The binder covers a surface of the FAS1 domain-containing protein from Asaia where loops bearing aromatic and aliphatic side chains lie beside helices rich in charged residues. All structures described here are models of the complex, and the binding outcomes are predicted from them rather than measured.

Target sequence: MYHASTKSETSSPVAYQEPPTFSFSDRPLLDNISASLELADYRKALRQSAMFARLGRNGPFTVFAIPNEPFERYAAQVPGGLMNPQNATTLRQILGYTIVRGNWSPARLNATMKRLKSDRIALKTLGGDALTVQRDASSGQFTLVNMTGRVARIWLNGAPQSNGTLYITQDILPPRG

Starting binder sequence: SKEELEKQYKELLKATIAKIKKKPGNKYAQYELEMLDDNPALKQGKVGGWSEASLKNIITQIRKYKAKI

Modelled complex:
Amino acid sequence: MYHASTKSETSSPVAYQEPPTFSFSDRPLLDNISASLELADYRKALRQSAMFARLGRNGPFTVFAIPNEPFERYAAQVPGGLMNPQNATTLRQILGYTIVRGNWSPARLNATMKRLKSDRIALKTLGGDALTVQRDASSGQFTLVNMTGRVARIWLNGAPQSNGTLYITQDILPPRG
Amino acid sequence: SKEELEKQYKELLKATIAKIKKKPGNKYAQYELEMLDDNPALKQGKVGGWSEASLKNIITQIRKYKAKI
């Protein structure tokens, strides 16, 4: 039996349009995000908001990292630009919404959903707002839902890290809006 | 082989740095420069401690973004 795509709790063709950046399971979140060209804007935003170093402390963490293209698409629509210091509060809210304490691997998500008899789990993010992980019953695909019902898809095979799990989103997802 | 990948990486690094110098304001050149600045061993071409899989991955990413410069 071929196992490469069955390591995850859902099939590999579910929930993404483009290949995500690769990461290394024996390295921490900090190292993998630092080496990723696809996460350059996200990394820069974390540093600007003084949140990047926190991923090396008091783990484990689960990170829903935002690739460059959706990050830039959203940032361009923010008056003055999302990275402008005038928007620091909004930026911190978005970034805090991408980080959850604990190791929410695909296996843990699936096991928790099974135990709760629910296709949805609300996770308390670092910013304090609830992020919903929803599993599509027919495809097994995970999606993220914010507090106002906006949906973002993620890469199916959450990548294990030495201090947590890394997911790559297909869209930016603020807590509200 | 690992030796072939290390040679490929060093050639790619040299070509990438040259492109960065030609277009210093290019967004993708800045992505490459920032990643290299954050990872001194990669910037210096010292990748002997990297696995074959890791080298293939890094080479692929650098090529992808270099093509956008």

The binder meets this surface mainly through helices 2 and 4. Each variant carries mutations in the binder and is compared with the parent, the best design up to that point.

The variant with glycine in place of Asn39 is predicted to lose much of its affinity. This loop asparagine hydrogen-bonds to the backbone of target Ser34, and without it the binder cannot be placed reliably. Glycine removes the bonding side chain and may also loosen the loop.

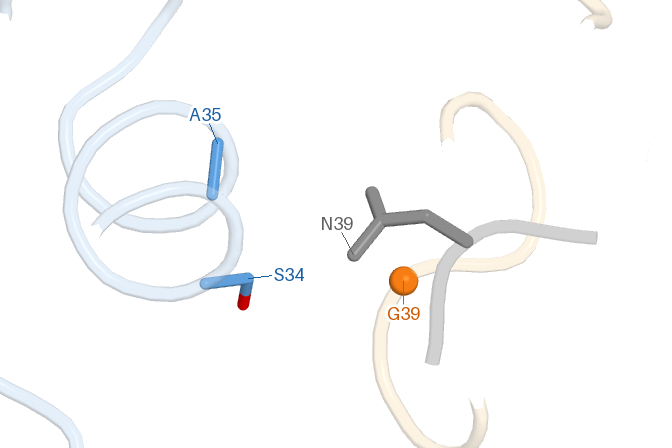
Glycine in place of Asn39 near target Ser34 and Ala35, with the old side chain gray, the new residue orange and target residues blue. The close-ups each come from a single predicted structure, whose polar contacts are dashed; a bond that most other predictions lack is treated as absent in the text.

With arginine in place of both Lys27 and Gln61, binding is expected to be greatly reduced. In the parent, Lys27 pairs with target Glu72, and Gln61 bonds to the backbone of target Leu37. Arginine preserves the first charge and adds a second, but the modelled arrangement is too uncertain to implicate either mutation.

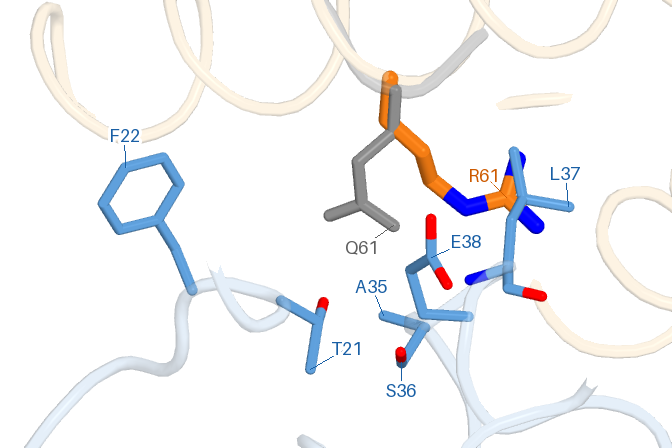
Arginine in place of Gln61, superimposed on the parent's pose, near target Phe22, Leu37 and Glu38.

For leucine in place of Ile62 and lysine in place of Tyr65, the computed verdict is strongly unfavorable. On helix 4, Ile62 only grazes target Leu37, whereas Tyr65 rests against target Leu37 and Glu38 and hydrogen-bonds to the latter. Losing the ring is the likelier cause, although no dependable complex emerges.

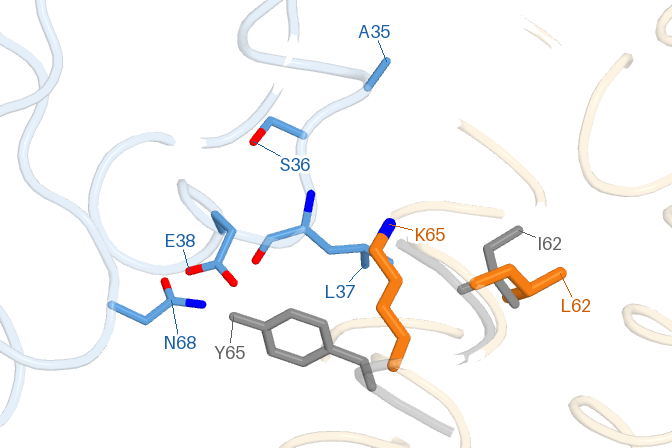
Leu62 and Lys65, superimposed on the parent's pose, near target Leu37, Glu38 and Asn68.

The variant with glutamate in place of Ser54 is predicted to gain affinity. This helix 4 position keeps its contact with target Phe24 and adds a salt bridge to target Arg27. The bridge apparently outweighs both the nearby negative charge of target Asp26 and the loss of binder Trp50's contact with Arg27. Glu54 is carried forward.

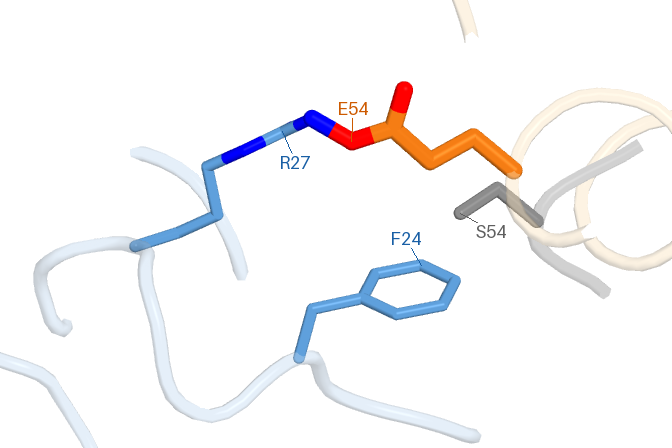
Glutamate in place of Ser54, beside target Phe24 and Arg27.

With aspartate in place of Asn39, tyrosine in place of Glu54 and tryptophan in place of Ile62, predicted binding falls sharply. No trustworthy arrangement is found. Tyrosine cannot form the salt bridge to target Arg27, and aspartate lacks the amide that probably donates the bond to target Ser34, so several losses may combine.

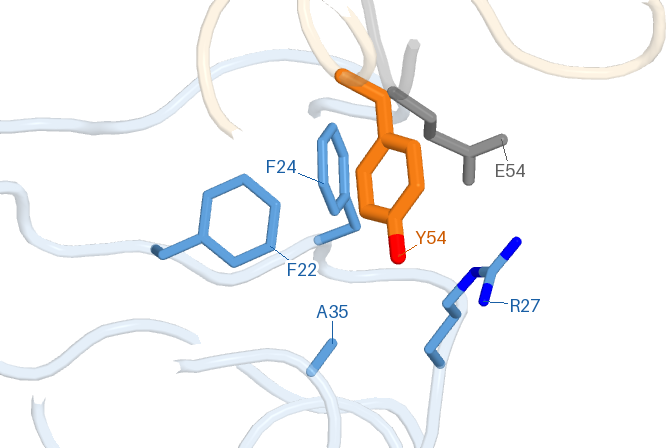
Tyrosine in place of Glu54, near target Phe22, Phe24 and Arg27.

For tyrosine in place of Glu34 and leucine in place of Gln61, the prediction is strongly unfavorable. The mutations remove the charge that pairs helix 2 with target Lys44 and the amide that bonds to target Leu37. Either could matter, and the binder's placement becomes uncertain.

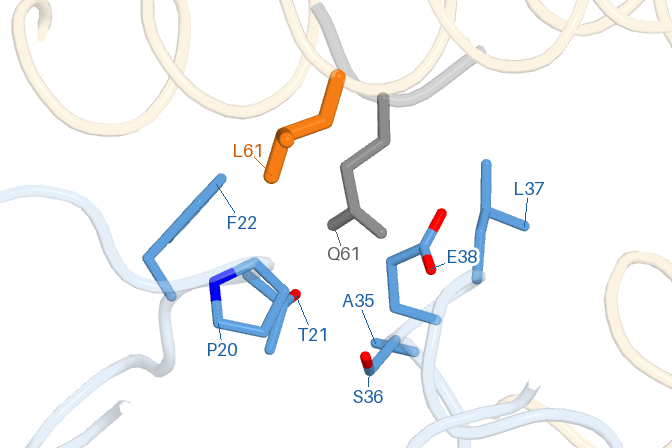
Leucine in place of Gln61, near target Phe22, Leu37 and Glu38.

The variant with alanine in place of Gln61 and tyrosine in place of Ile62 is expected to keep roughly the parent's affinity. The bond to target Leu37 disappears, as does binder Lys64's salt bridge to target Glu38. In apparent compensation, both new residues and binder Ile58 touch target Phe22, while Tyr62 also meets target Leu37 and bonds to the backbone of target Ala35. The parent is retained.

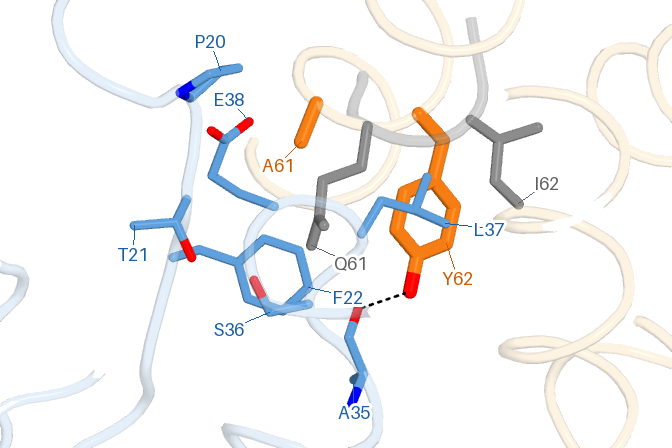
The new Ala61 and Tyr62, near target Phe22, Ala35 and Leu37.

With isoleucine in place of Glu32 and phenylalanine in place of Gln61, modelled binding is enhanced. On helix 2, Ile32 offers target Leu37 a nonpolar neighbor instead of an acid. Phe61 trades a backbone hydrogen bond for packing against target Phe22 and Glu38. Either may help, and both enter the parent.

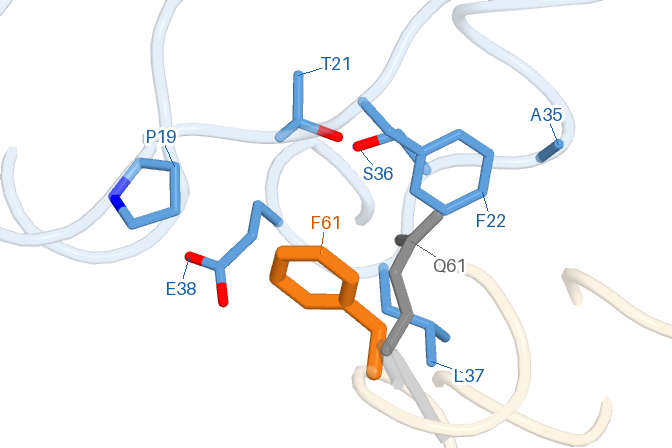
Phenylalanine in place of Gln61, near target Phe22 and Glu38.

For lysine in place of Tyr31, phenylalanine in place of Asn57 and glutamine back in place of Phe61, the computed verdict is favorable. Lys31 still lies against target Ala40 and Asn68 but turns hydrogen bonds with target Asp41 and Glu72 into salt bridges. Phe57 reaches target Tyr2 and Phe24 as well as Phe22. Gln61 bonds to the target backbone at Ala35 and Leu37, and binder Tyr65 gains a backbone bond at Leu37. All three mutations are kept, their separate contributions unresolved.

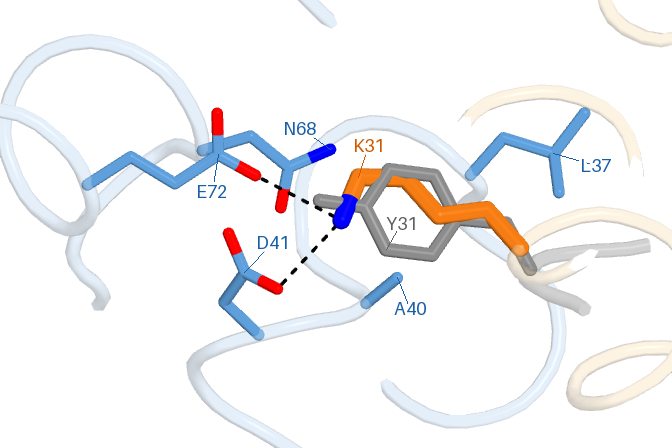
Lysine in place of Tyr31, near target Ala40, Asp41, Asn68 and Glu72.

The variant with tyrosine in place of Lys31 and leucine in place of both Ile32 and Phe57 is predicted to lose considerable affinity. Leu32 still touches target Leu37, Leu57 misses target Tyr2, and Tyr31 makes only hydrogen bonds to target Asp41 and Glu72. Removing a positive charge from this acidic pair is a plausible cause, though it is not tested alone.

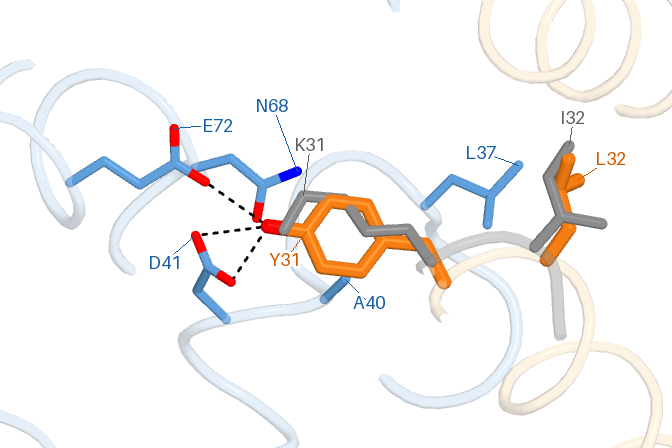
The new Tyr31 and Leu32, near target Leu37, Asp41 and Glu72.

With isoleucine in place of Ala53 and alanine in place of Phe57, predicted binding is about maintained. Position 53 remains at the fringe of target Phe24, and Ala57 contacts target Phe22 and Phe24 but not Tyr2. New contacts from binder Gly49 and Trp50 to target Arg27 may offset the missing ring and a lost salt bridge from binder Lys64. The parent is unchanged.

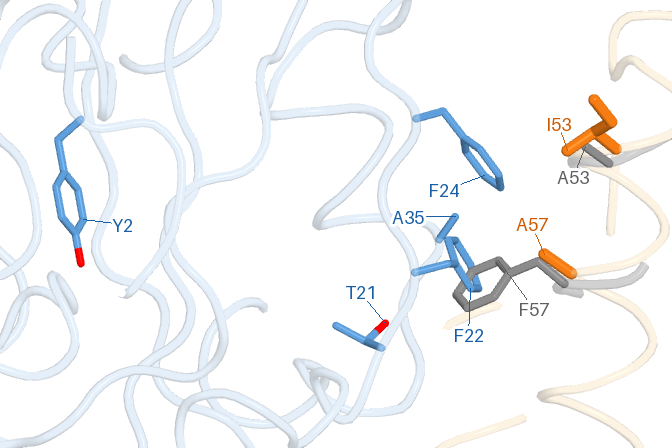
The new Ile53 and Ala57, near target Tyr2, Phe22 and Phe24.

For tryptophan in place of Asp38, the modelled verdict is strongly unfavorable. This helix 2 aspartate bridges target Arg43 and Arg47, whereas tryptophan lies against target Arg47 and Phe52. Binder Glu34 switches from target Lys44 to Arg43, and binder Lys64 releases target Glu38. Packing seems a poor substitute for charge at this basic patch.

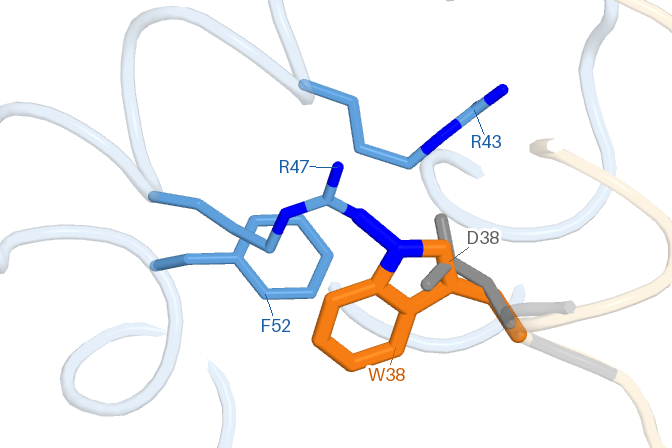
Tryptophan in place of Asp38, beside target Arg43, Arg47 and Phe52.

The variant with phenylalanine in place of Met35 and histidine in place of Phe57 is expected to bind far more weakly. Phe35 adds target Ser36 to methionine's contacts with Ala35 and Leu37, but binder Ile32 loses Leu37 and binder Gln61 loses its Ala35 bond, suggesting crowding. His57 exchanges target Tyr2 and Phe24 for a hydrogen bond to target Thr21.

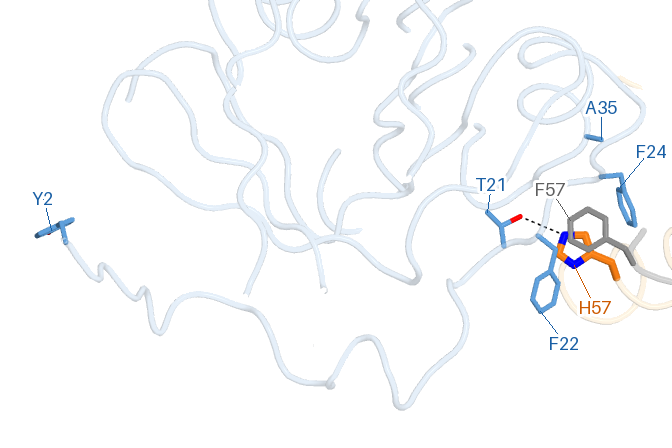
Histidine in place of Phe57, near target Tyr2, Thr21, Phe22 and Phe24.

With serine in place of Lys27, glutamine in place of Phe57 and arginine in place of Ile62, computed binding is greatly reduced. Ser27 gives up the salt bridge to target Glu72, and Gln57 loses target Tyr2. Arg62 bonds to the backbone of target Ala35, but the binder shifts, its Gln61 losing both backbone bonds and its Met35 leaving target Leu37. No single mutation can be blamed.

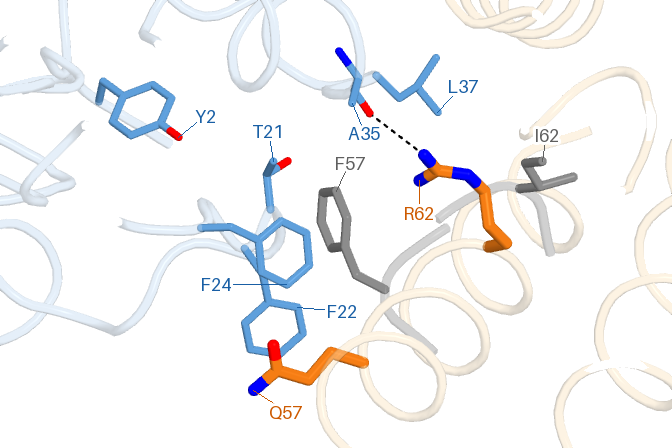
The new Gln57 and Arg62, near target Phe22, Phe24, Ala35 and Leu37.

For phenylalanine in place of Met35 and leucine in place of Trp50, the prediction is strongly unfavorable. Phe35 again adds target Ser36, loop position 50 loses its faint contacts with target Arg27 and Ala35, and binder Tyr65 loses its bond to target Leu37. These modest changes do not readily explain so large a drop.

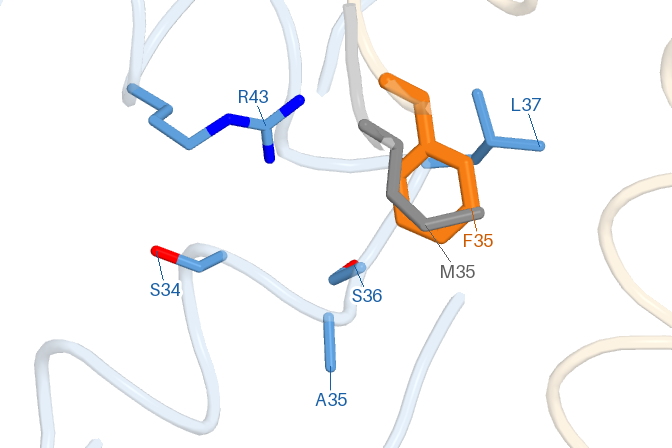
Phenylalanine in place of Met35, near target Ala35, Ser36 and Leu37.

The variant with aspartate in place of Glu54 and valine in place of Phe57 is predicted to lose much of its affinity. Aspartate keeps the charge but appears too short to bridge to target Arg27, and Val57 touches only target Phe22. Binder Lys64 also loses its salt bridge, and new packing of binder Trp50 against target Phe24 and Arg27 seemingly fails to compensate.

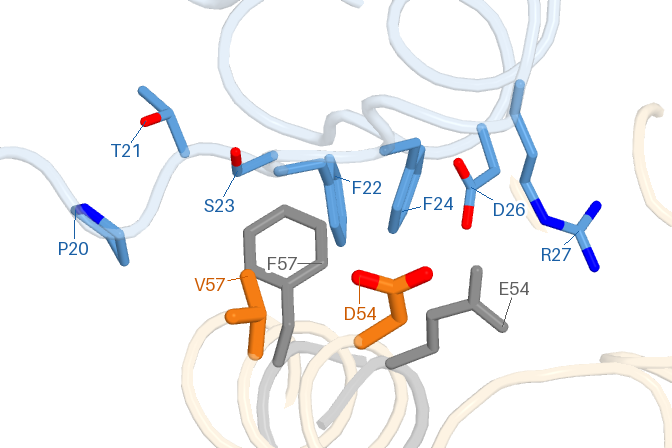
The new Asp54 and Val57, near target Phe22, Phe24, Asp26 and Arg27.

The best design overall differs from the start by Lys31, Ile32, Glu54 and Phe57. Its interface is modelled with confidence, and its predicted binding is far better than that of the starting binder.

Final binder sequence: SKEELEKQYKELLKATIAKIKKKPGNKYAQKILEMLDDNPALKQGKVGGWSEAELKFIITQIRKYKAKI

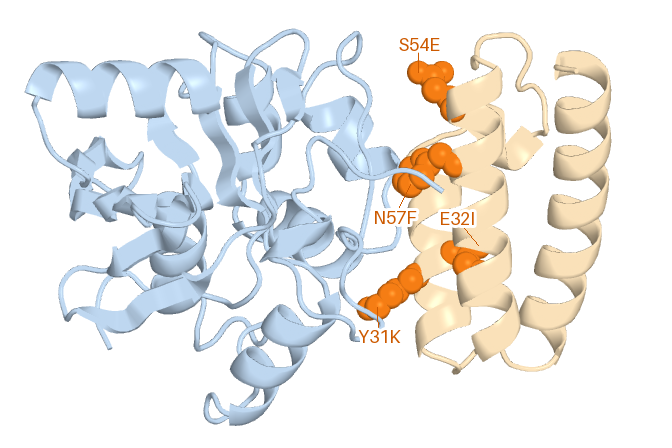
The final complex, with the target pale blue, the binder pale orange and side chains that differ from the start as orange spheres.

The predictions favor a binder that matches this target's charges: lysines at 27 and 31 for the acidic patch of target Asp41 and Glu72, Glu34 and Asp38 for target Lys44, Arg43 and Arg47, and a glutamate at 54 long enough to reach target Arg27. Around target Leu37 they favor packing by Ile32, flexible Met35 and Tyr65, with amides at 39 and 61 bonding to the target backbone. Phe57 suits the target's aromatic cluster, although alanine at 57 or 61, or phenylalanine at 61, is tolerated alongside another mutation. The predictions most directly disfavor glycine at 39 and tryptophan at 38. On the evidence of combined mutations only, they also disfavor phenylalanine at 35, a shorter or uncharged residue at 54, and lysine at 65.